Engineer: The target is a transposase family protein from Pseudomonas.

Target sequence: MHDVNTFLPFWEGFSVIGIRPDGEALLIDLIPNPRRFPTCSGCHQPSTTIHEYCQRSIRDLPILGRSVRLNVELRRVECGACGKRMESVSWLDRYSRMTRRLAEAVTQACRRLPTLHVAELFGLHWIACVCWSDEHYKPPWRSYRKLSRSAW

Starting minibinder: SKAFEREMQRRQYVANAPLIVALLKKNGEGDNEFGGMPLSERQQRYLRIALRMYDSGNWSNEELLRELAAAD

Predicted structure:
């Protein structure tokens, strides 16, 4: 009963290898379960050929009042039919920076609370909350400008 | 809307309760600390309730949420 990974219903296919504070946040390190083949995001079939491993920073529901950031190791497969593709992950939509369960919680909260208040409750930037409250909604202040990681 | 904010805090706790309980039992930690971080008095109260319900073997997220609300 002491392996935390045996009983986690929300990060299917991955194993927790570390939980640590990171400033005001909680950082959780996830790696793929080595006993599970990755699923190609193109054809949705298991793939045995891994081209590379990539790290992704994903937000999840706060734990005990602290915001959560997942450091997830994802596999990029070399699929015979689809070429190089990231693995499909059941709890994480493609290109998302939030887990599916966080996105659902934010969406429900935004139906009842102002977006700024929801951002504070979930430890998120409020613009991200607006983007997830309605996937077709394009707020006037949101440009299609790409935020640069090198912008300091 | 302090009441709704409190409800959201309880929901966040319930959503993570399996992880919180599993980690506490794995590390042998007391109810005043989690992952090297101290717990508030409310968080300690929530944890004690979750542990009792976990040990009972028959819980649901809805039932846990009700128990946390009753303790608030």

Analyst: All structures and binding effects here are computed, not measured.

Engineer: Is the binder's A22→Y variant a stronger binder?

Analyst: No, it is predicted to bind about as well. Alanine 22, in the binder's first helix, rests against target V4, and tyrosine keeps that same partner. The much larger ring seems to fit without finding anything more to hold. The starting design remains the baseline, meaning the best design so far.

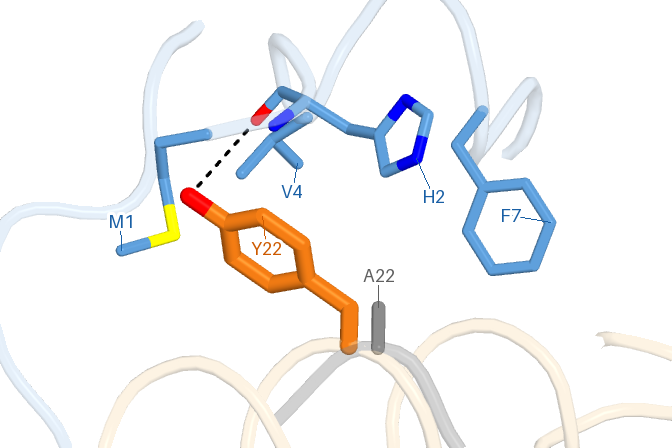
A22→Y near target M1, H2, V4 and F7, with the old side chain in gray, the new one in orange and target residues in blue. Only one of the repeated predictions is pictured each time, with dashes for its possible hydrogen bonds; the discussion ignores those that don't recur across predictions.

Engineer: Hypothetically, would L47→V make this binder worse or better at binding the target?

Analyst: Far better, by the prediction. Leucine 47, in the second helix, has no stable contact with the target, while the shorter, beta-branched valine just grazes target L64. Binder E5 also loses contact with target L121, and binder M37 with target P21. These small changes don't explain so large a gain, though valine may let the helix settle more comfortably. V47 joins the baseline.

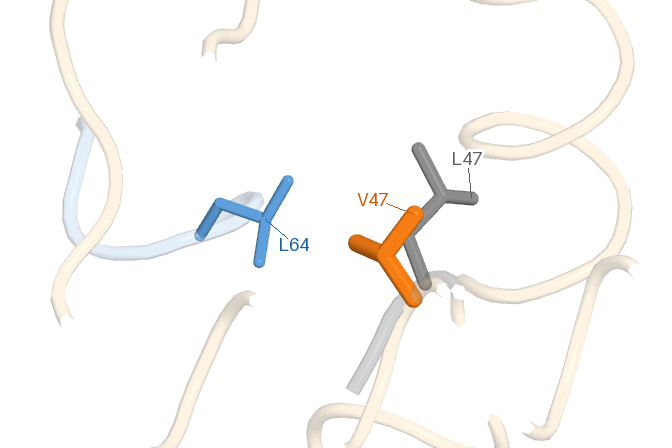
L47→V beside target L64.

Engineer: What's the effect of A15→L on binding?

Analyst: Negative, as modelled. The backbone of alanine 15, in the first helix, forms a hydrogen bond with target R101. Leucine reaches target L61, but that bond disappears. The extra bulk probably hinders the close approach to the arginine, and a new hydrophobic contact doesn't compensate. A15 stays.

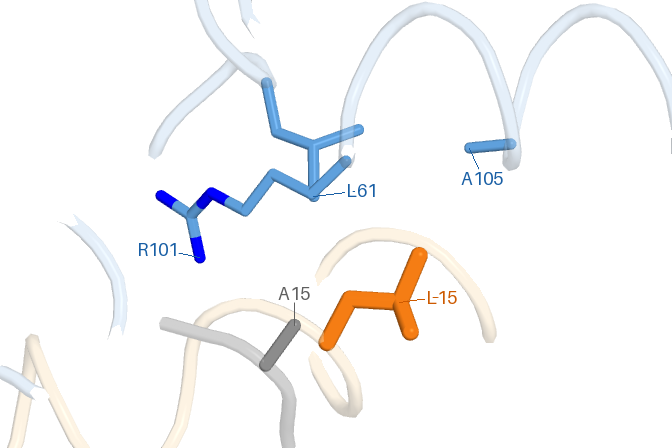
A15→L with target L61, R101 and A105.

Engineer: Does the F4→Q variant lose or gain affinity relative to the baseline?

Analyst: It loses predicted affinity. Near the start of the first helix, phenylalanine lies against target A109, R112 and L113, whereas glutamine only brushes L113. A flexible polar side chain seems a poor substitute for a broad ring that can cover nonpolar surface, which may include the stem of the arginine. F4 is kept.

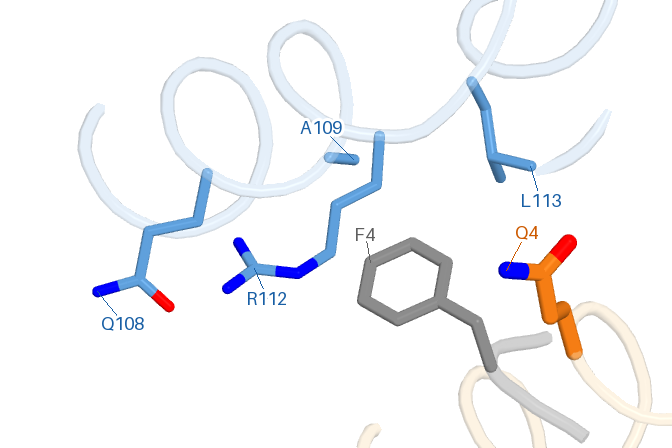
F4→Q with target Q108, A109, R112 and L113.

Engineer: Can you tell me whether L19→V improves or worsens binding?

Analyst: It worsens it in the prediction. Leucine 19, in the first helix, nestles among target L8, W11 and I63. Valine keeps L8 and W11 and adds target F10, but loses I63, while binder F34 picks up target I19. Both side chains are hydrophobic, so the likely difference is shape, with the shorter valine filling this pocket less well. The leucine stays.

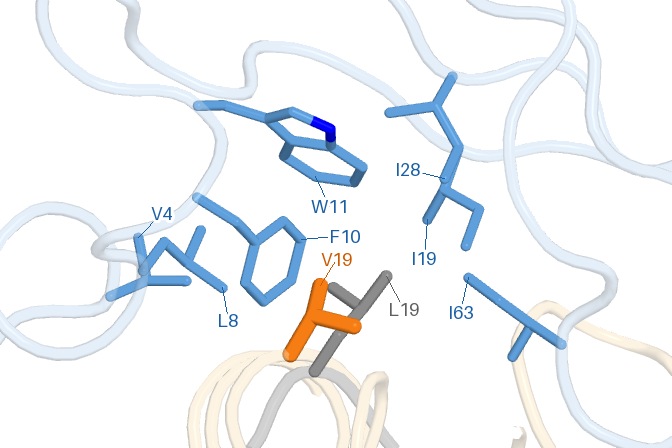
L19→V among target residues including L8, F10, W11 and I63.

Engineer: Does Y54→Q strengthen binding to the target?

Analyst: No, computed binding stays about the same. Tyrosine 54, in the second helix, touches target F7, and glutamine has no lasting partner. Meanwhile binder F34 gains contact with target I19, and binder M37 with target P21. Either the aromatic contact contributes little or those gains offset its loss. The baseline is unchanged.

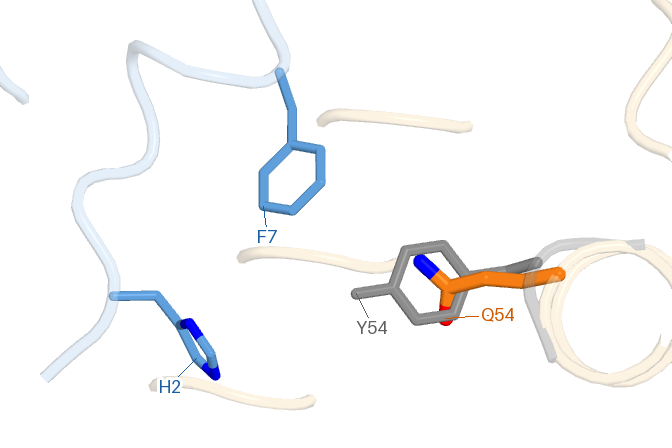
Y54→Q near target H2 and F7.

Engineer: Is the Q43→L variant a stronger binder?

Analyst: No, it is predicted to be weaker. Glutamine 43, in the second helix, leans on target L64, and so does leucine, so these contacts don't explain the drop. One clue is that in the starting design this glutamine also hydrogen-bonds to the backbone of L64. That bond isn't evident in the current baseline, but an amide may still suit the spot better than a hydrocarbon. Q43 stays.

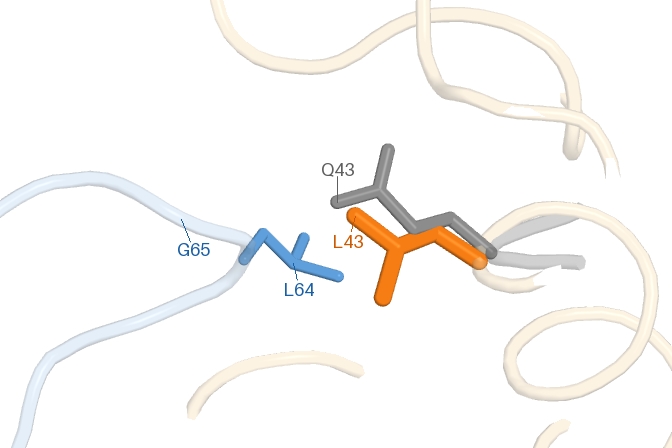
Q43→L beside target L64 and G65.

Engineer: Would Q43→V make binding worse or better?

Analyst: Worse, as modelled. Where glutamine rests against target L64, valine only skims it. Shorter reach may contribute, but leucine keeps the contact and also falls behind, so the missing polar group is the more plausible shared cause. The baseline keeps glutamine.

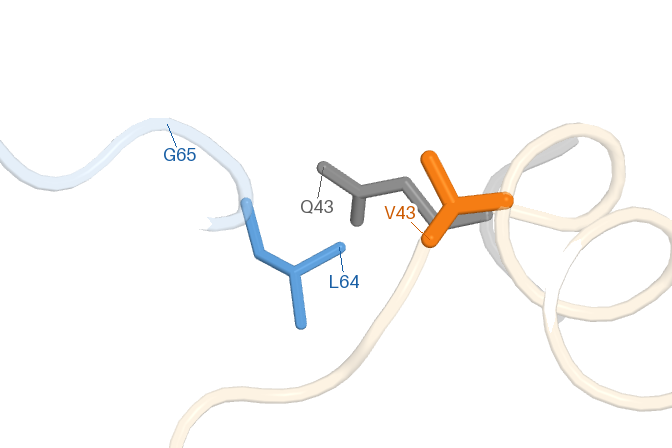
Q43→V beside target L64 and G65.

Engineer: What's the effect of Y13→F on binding?

Analyst: Positive, by the prediction. This swap in the first helix removes only a hydroxyl, and either ring lies against target L64. Further along the helix, binder P18 gains contacts with target P9 and F10. A wholly nonpolar ring may suit the leucine better and help seat the helix, though that is an inference. F13 is carried forward with V47.

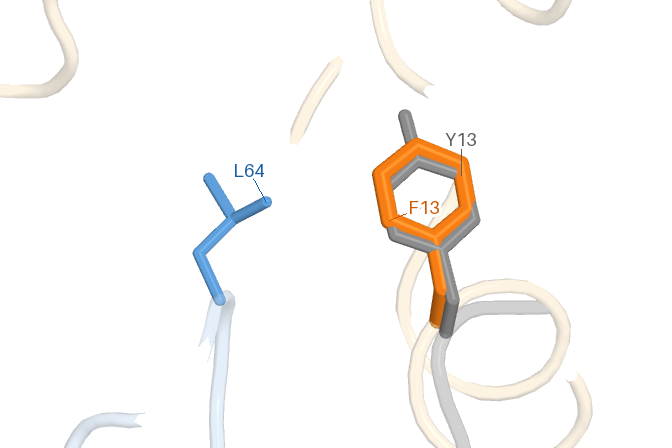
Y13→F next to target L64.

Engineer: Relative to that baseline, does F4→R lose or gain affinity?

Analyst: It is expected to lose affinity. Arginine retains the contact with target L113 but gives up those phenylalanine makes with target A109 and R112. Binder R11 also ends up close to target R112, putting positive charges together. Repulsion may add to the cost, but since neutral glutamine also falls short, losing the ring's coverage is the likelier common reason. F4 remains.

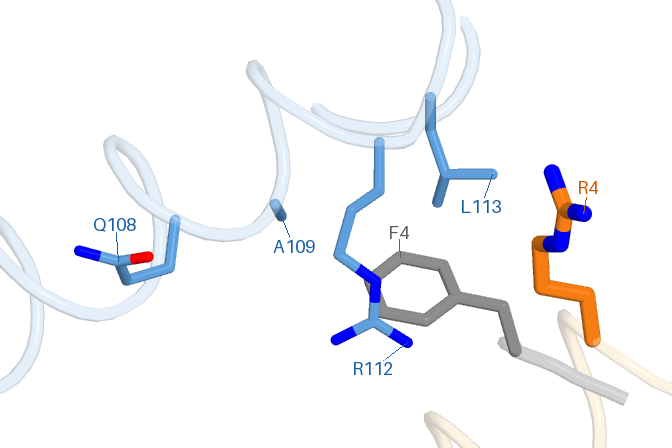
F4→R with target Q108, A109, R112 and L113.

Engineer: Does L19→W improve or worsen binding?

Analyst: Neither; it looks neutral in the prediction. Tryptophan keeps target W11 and I63, leaves L8, and reaches F10, I19 and I28. Elsewhere, binder E5, Q12 and F34 gain target L121, L61 and L26, respectively. Against that, binder F4 loses target A109, binder P18 loses target P9, and binder A15 loses its hydrogen bond to target R101. The large ring apparently trades some contacts for others, and it isn't adopted.

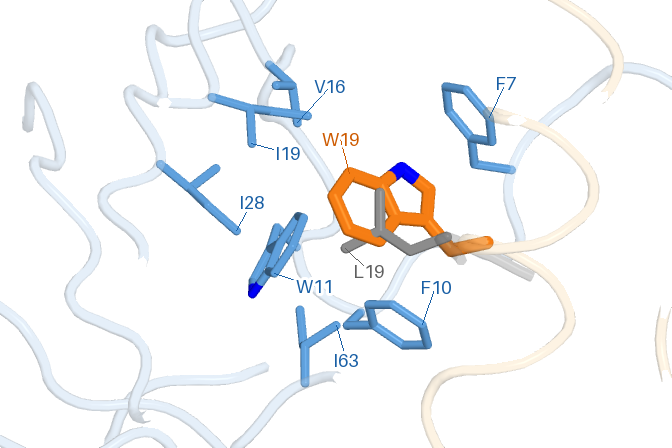
L19→W among target residues including F10, W11, I19, I28 and I63.

Engineer: Does L19→Y strengthen binding?

Analyst: No, modelled binding gets weaker. Tyrosine retains leucine's partners, target L8, W11 and I63, and adds target V4, F10, I19 and I28. However, binder P18 comes away from target P9 and F10. Since tryptophan is tolerated, size alone is an unlikely cause; placing a hydroxyl in a greasy pocket may be the cost. Touching more residues needn't mean a better fit, and the leucine stays.

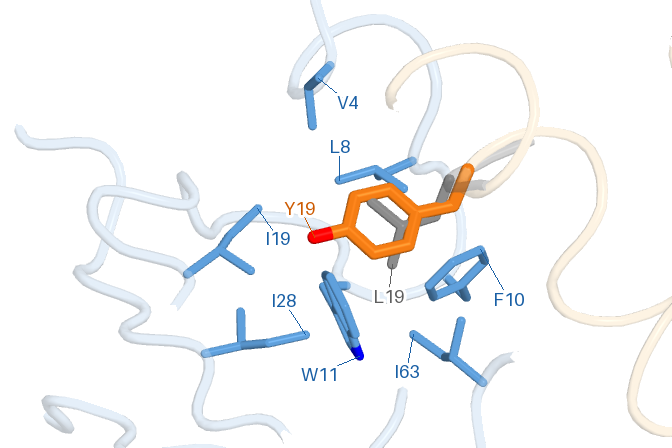
L19→Y among target V4, L8, F10, W11, I19, I28 and I63.

Engineer: Is the N16→D variant a stronger binder?

Analyst: No, it is predicted to bind about as well. Asparagine 16, in the first helix, touches target I63 and hydrogen-bonds to target R101 and the backbone of P62. Aspartate, which lacks the amide's donor group, only grazes P62, and the binder shifts position. Binder F4 leaves target A109, R112 and L113, while binder A22, L23 and K25 meet target L8, V16 and V4, respectively. The new placement may compensate for the lost bonds, so the tie doesn't show that they are dispensable. N16 is kept.

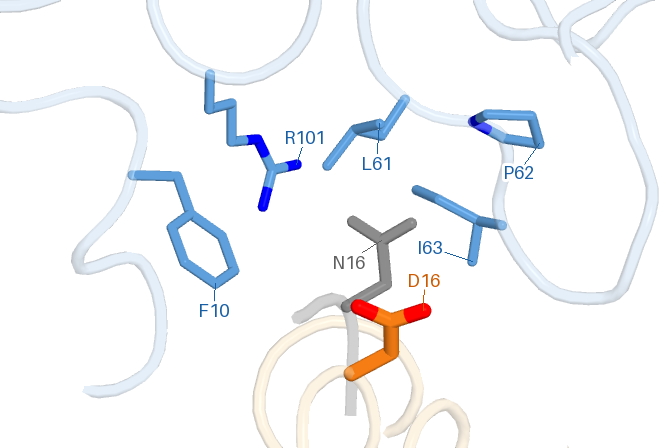
N16→D with target F10, L61, P62, I63 and R101.

Engineer: Hypothetically, would E41→A make binding worse or better?

Analyst: Neither, as computed. Position 41 is in the second helix, and neither glutamate nor alanine makes a persistent contact with the target. That probably explains why removing the charge matters so little. The baseline stands.

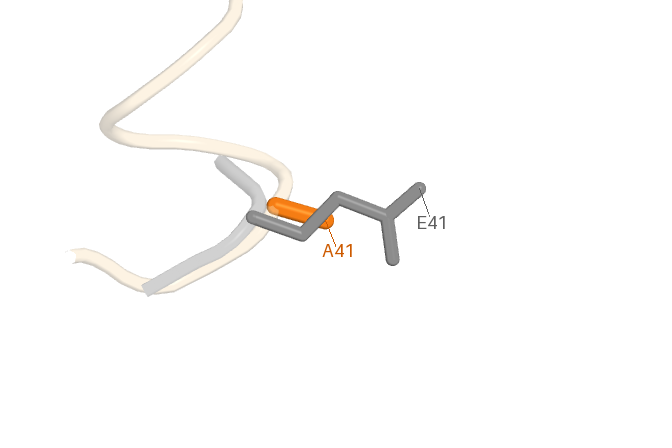
E41→A, with no target residue close enough to be drawn.

Engineer: What's the effect of G35→L?

Analyst: Positive, in the prediction. Glycine 35, in the loop between the first and second helices, has no side chain to offer, while leucine reaches target L26. Binder L19 also gains target I19 and binder M37 gains target P21, although binder P18 loses target F7. Leucine plausibly covers a hydrophobic patch that glycine leaves open. L35 joins F13 and V47 in the baseline.

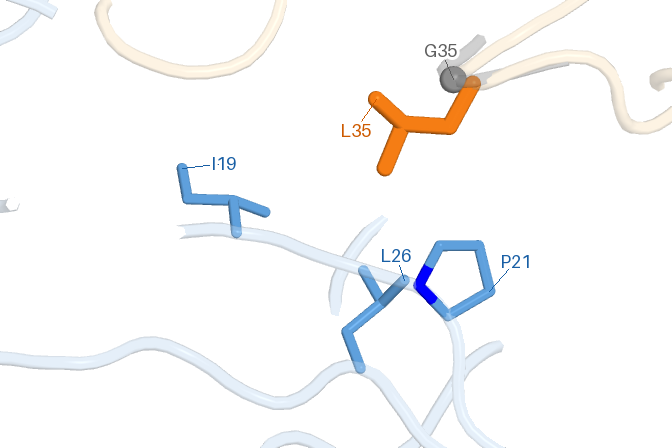
G35→L near target I19, P21 and L26.

Engineer: Does the Q12→Y variant lose or gain affinity against the new baseline?

Analyst: Neither gain nor loss is predicted. Glutamine 12, in the first helix, contacts target P62 and F122 and hydrogen-bonds to the backbone of target L121. Tyrosine keeps F122 and exchanges the rest for target L61 and A105. Binder P18 also loses target F10, and binder L39 loses target L64. The ring's new packing seems roughly to balance what is given up. Q12 stays.

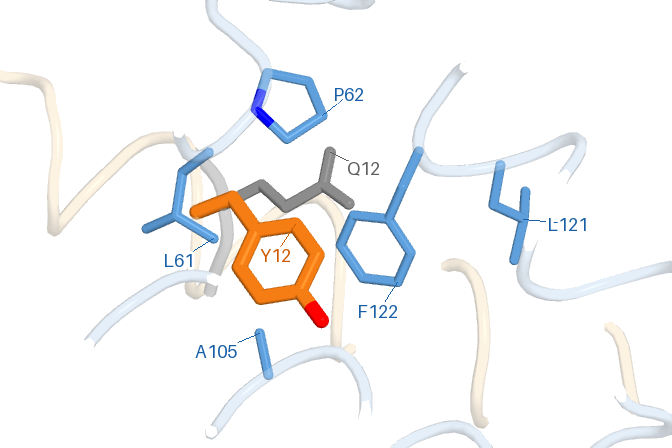
Q12→Y with target L61, P62, A105, L121 and F122.

Engineer: Can you tell me whether I20→F improves or worsens binding?

Analyst: It worsens predicted binding. At this site in the first helix, both residues sit against target I63 and L64. Binder Q9 even gains target L121, and binder N16 gains a hydrogen bond to the backbone of target L61. The contacts don't account for the decline; perhaps the flat ring fits less comfortably than compact isoleucine. I20 is retained.

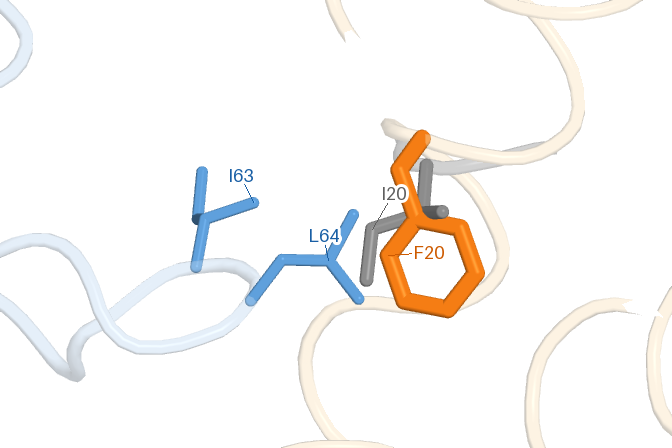
I20→F beside target I63 and L64.

Engineer: Does L35→W strengthen binding?

Analyst: No, binding is expected to weaken. Tryptophan keeps leucine's contact with target L26 and spreads onto target I19 and P21. Binder L19 switches from target I19 to I63, and binder Q12 and P18 lose target F122 and P9, respectively. Binder Q9 gains target L121, and binder N16 bonds to the backbone of target L61. With leucine ahead of both glycine and tryptophan, this site seems to favor moderate bulk that leaves its neighbors undisturbed. L35 stays.

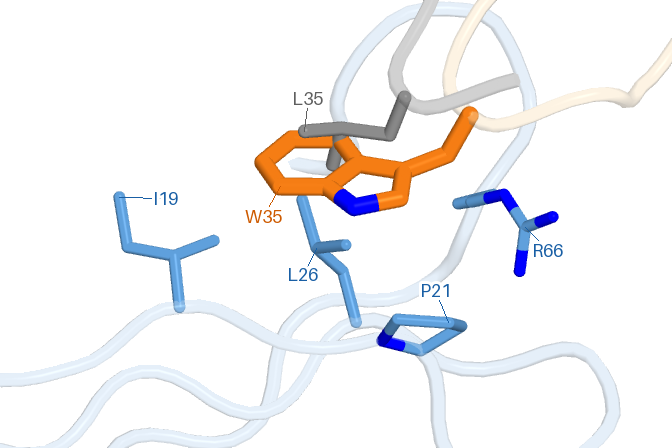
L35→W with target I19, P21, L26 and R66.

Engineer: On the present baseline, is the Q43→V variant a stronger binder?

Analyst: No, it is again predicted to be weaker. Here glutamine both touches target L64 and hydrogen-bonds to its backbone, and valine keeps only the nonpolar contact. Binder M8 gains target A109, but binder Q12 loses target F122 and binder L39 loses target L64. This supports the inference that the amide matters at position 43, and glutamine stays.

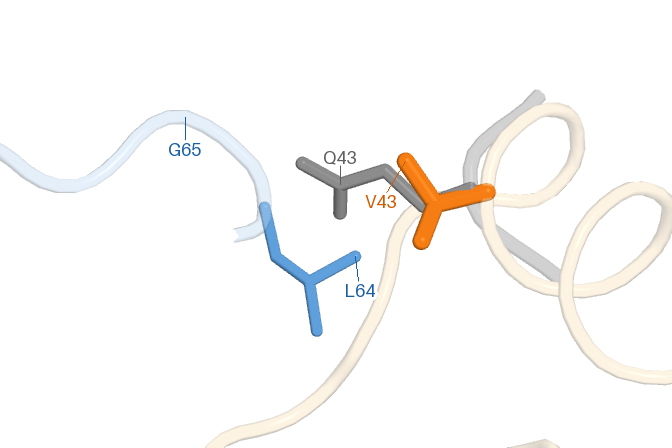
Q43→V with target L64 and G65.

Engineer: Which design is best overall?

Analyst: The one carrying Y13→F + G35→L + L47→V. It is predicted to bind far better than the start, and its interface is modelled with confidence.

Final sequence: SKAFEREMQRRQFVANAPLIVALLKKNGEGDNEFLGMPLSERQQRYVRIALRMYDSGNWSNEELLRELAAAD

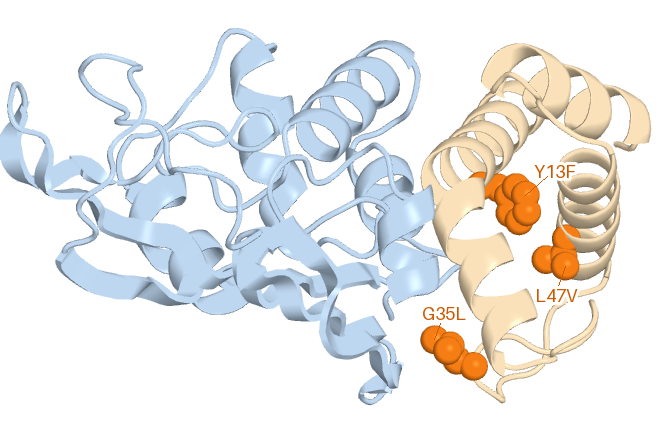
The whole final complex, with the target in pale blue, the binder in pale orange and the side chains changed by Y13→F + G35→L + L47→V as orange spheres.

Engineer: What does this target want from a binder?

Analyst: The predictions favor well-fitted hydrophobic side chains around the target loop bearing I63 and L64, supplied by binder F13, I20, F34 and L39. Valine is strongly preferred to leucine at binder position 47, for reasons the contacts leave unclear. On the surrounding patches, they favor binder F4 against target A109, R112 and L113, binder L19 beside target L8 and W11, and binder L35 on target L26.

Polar contacts complete the modelled interface. Binder position 43 favors glutamine, which can bond to the backbone of target L64, and position 15 favors a small alanine whose backbone can meet target R101. Binder Q12 and N16 also bond to the target's backbone, though each has a replacement that ties using different contacts.

The predictions argue against glutamine or arginine at binder position 4, leucine at 15, valine or tyrosine at 19, phenylalanine at 20, tryptophan at 35, and leucine or valine at 43. The swaps at 22, 41 and 54 make little difference. Overall, they favor matching each site's shape and polarity over simply adding bulk.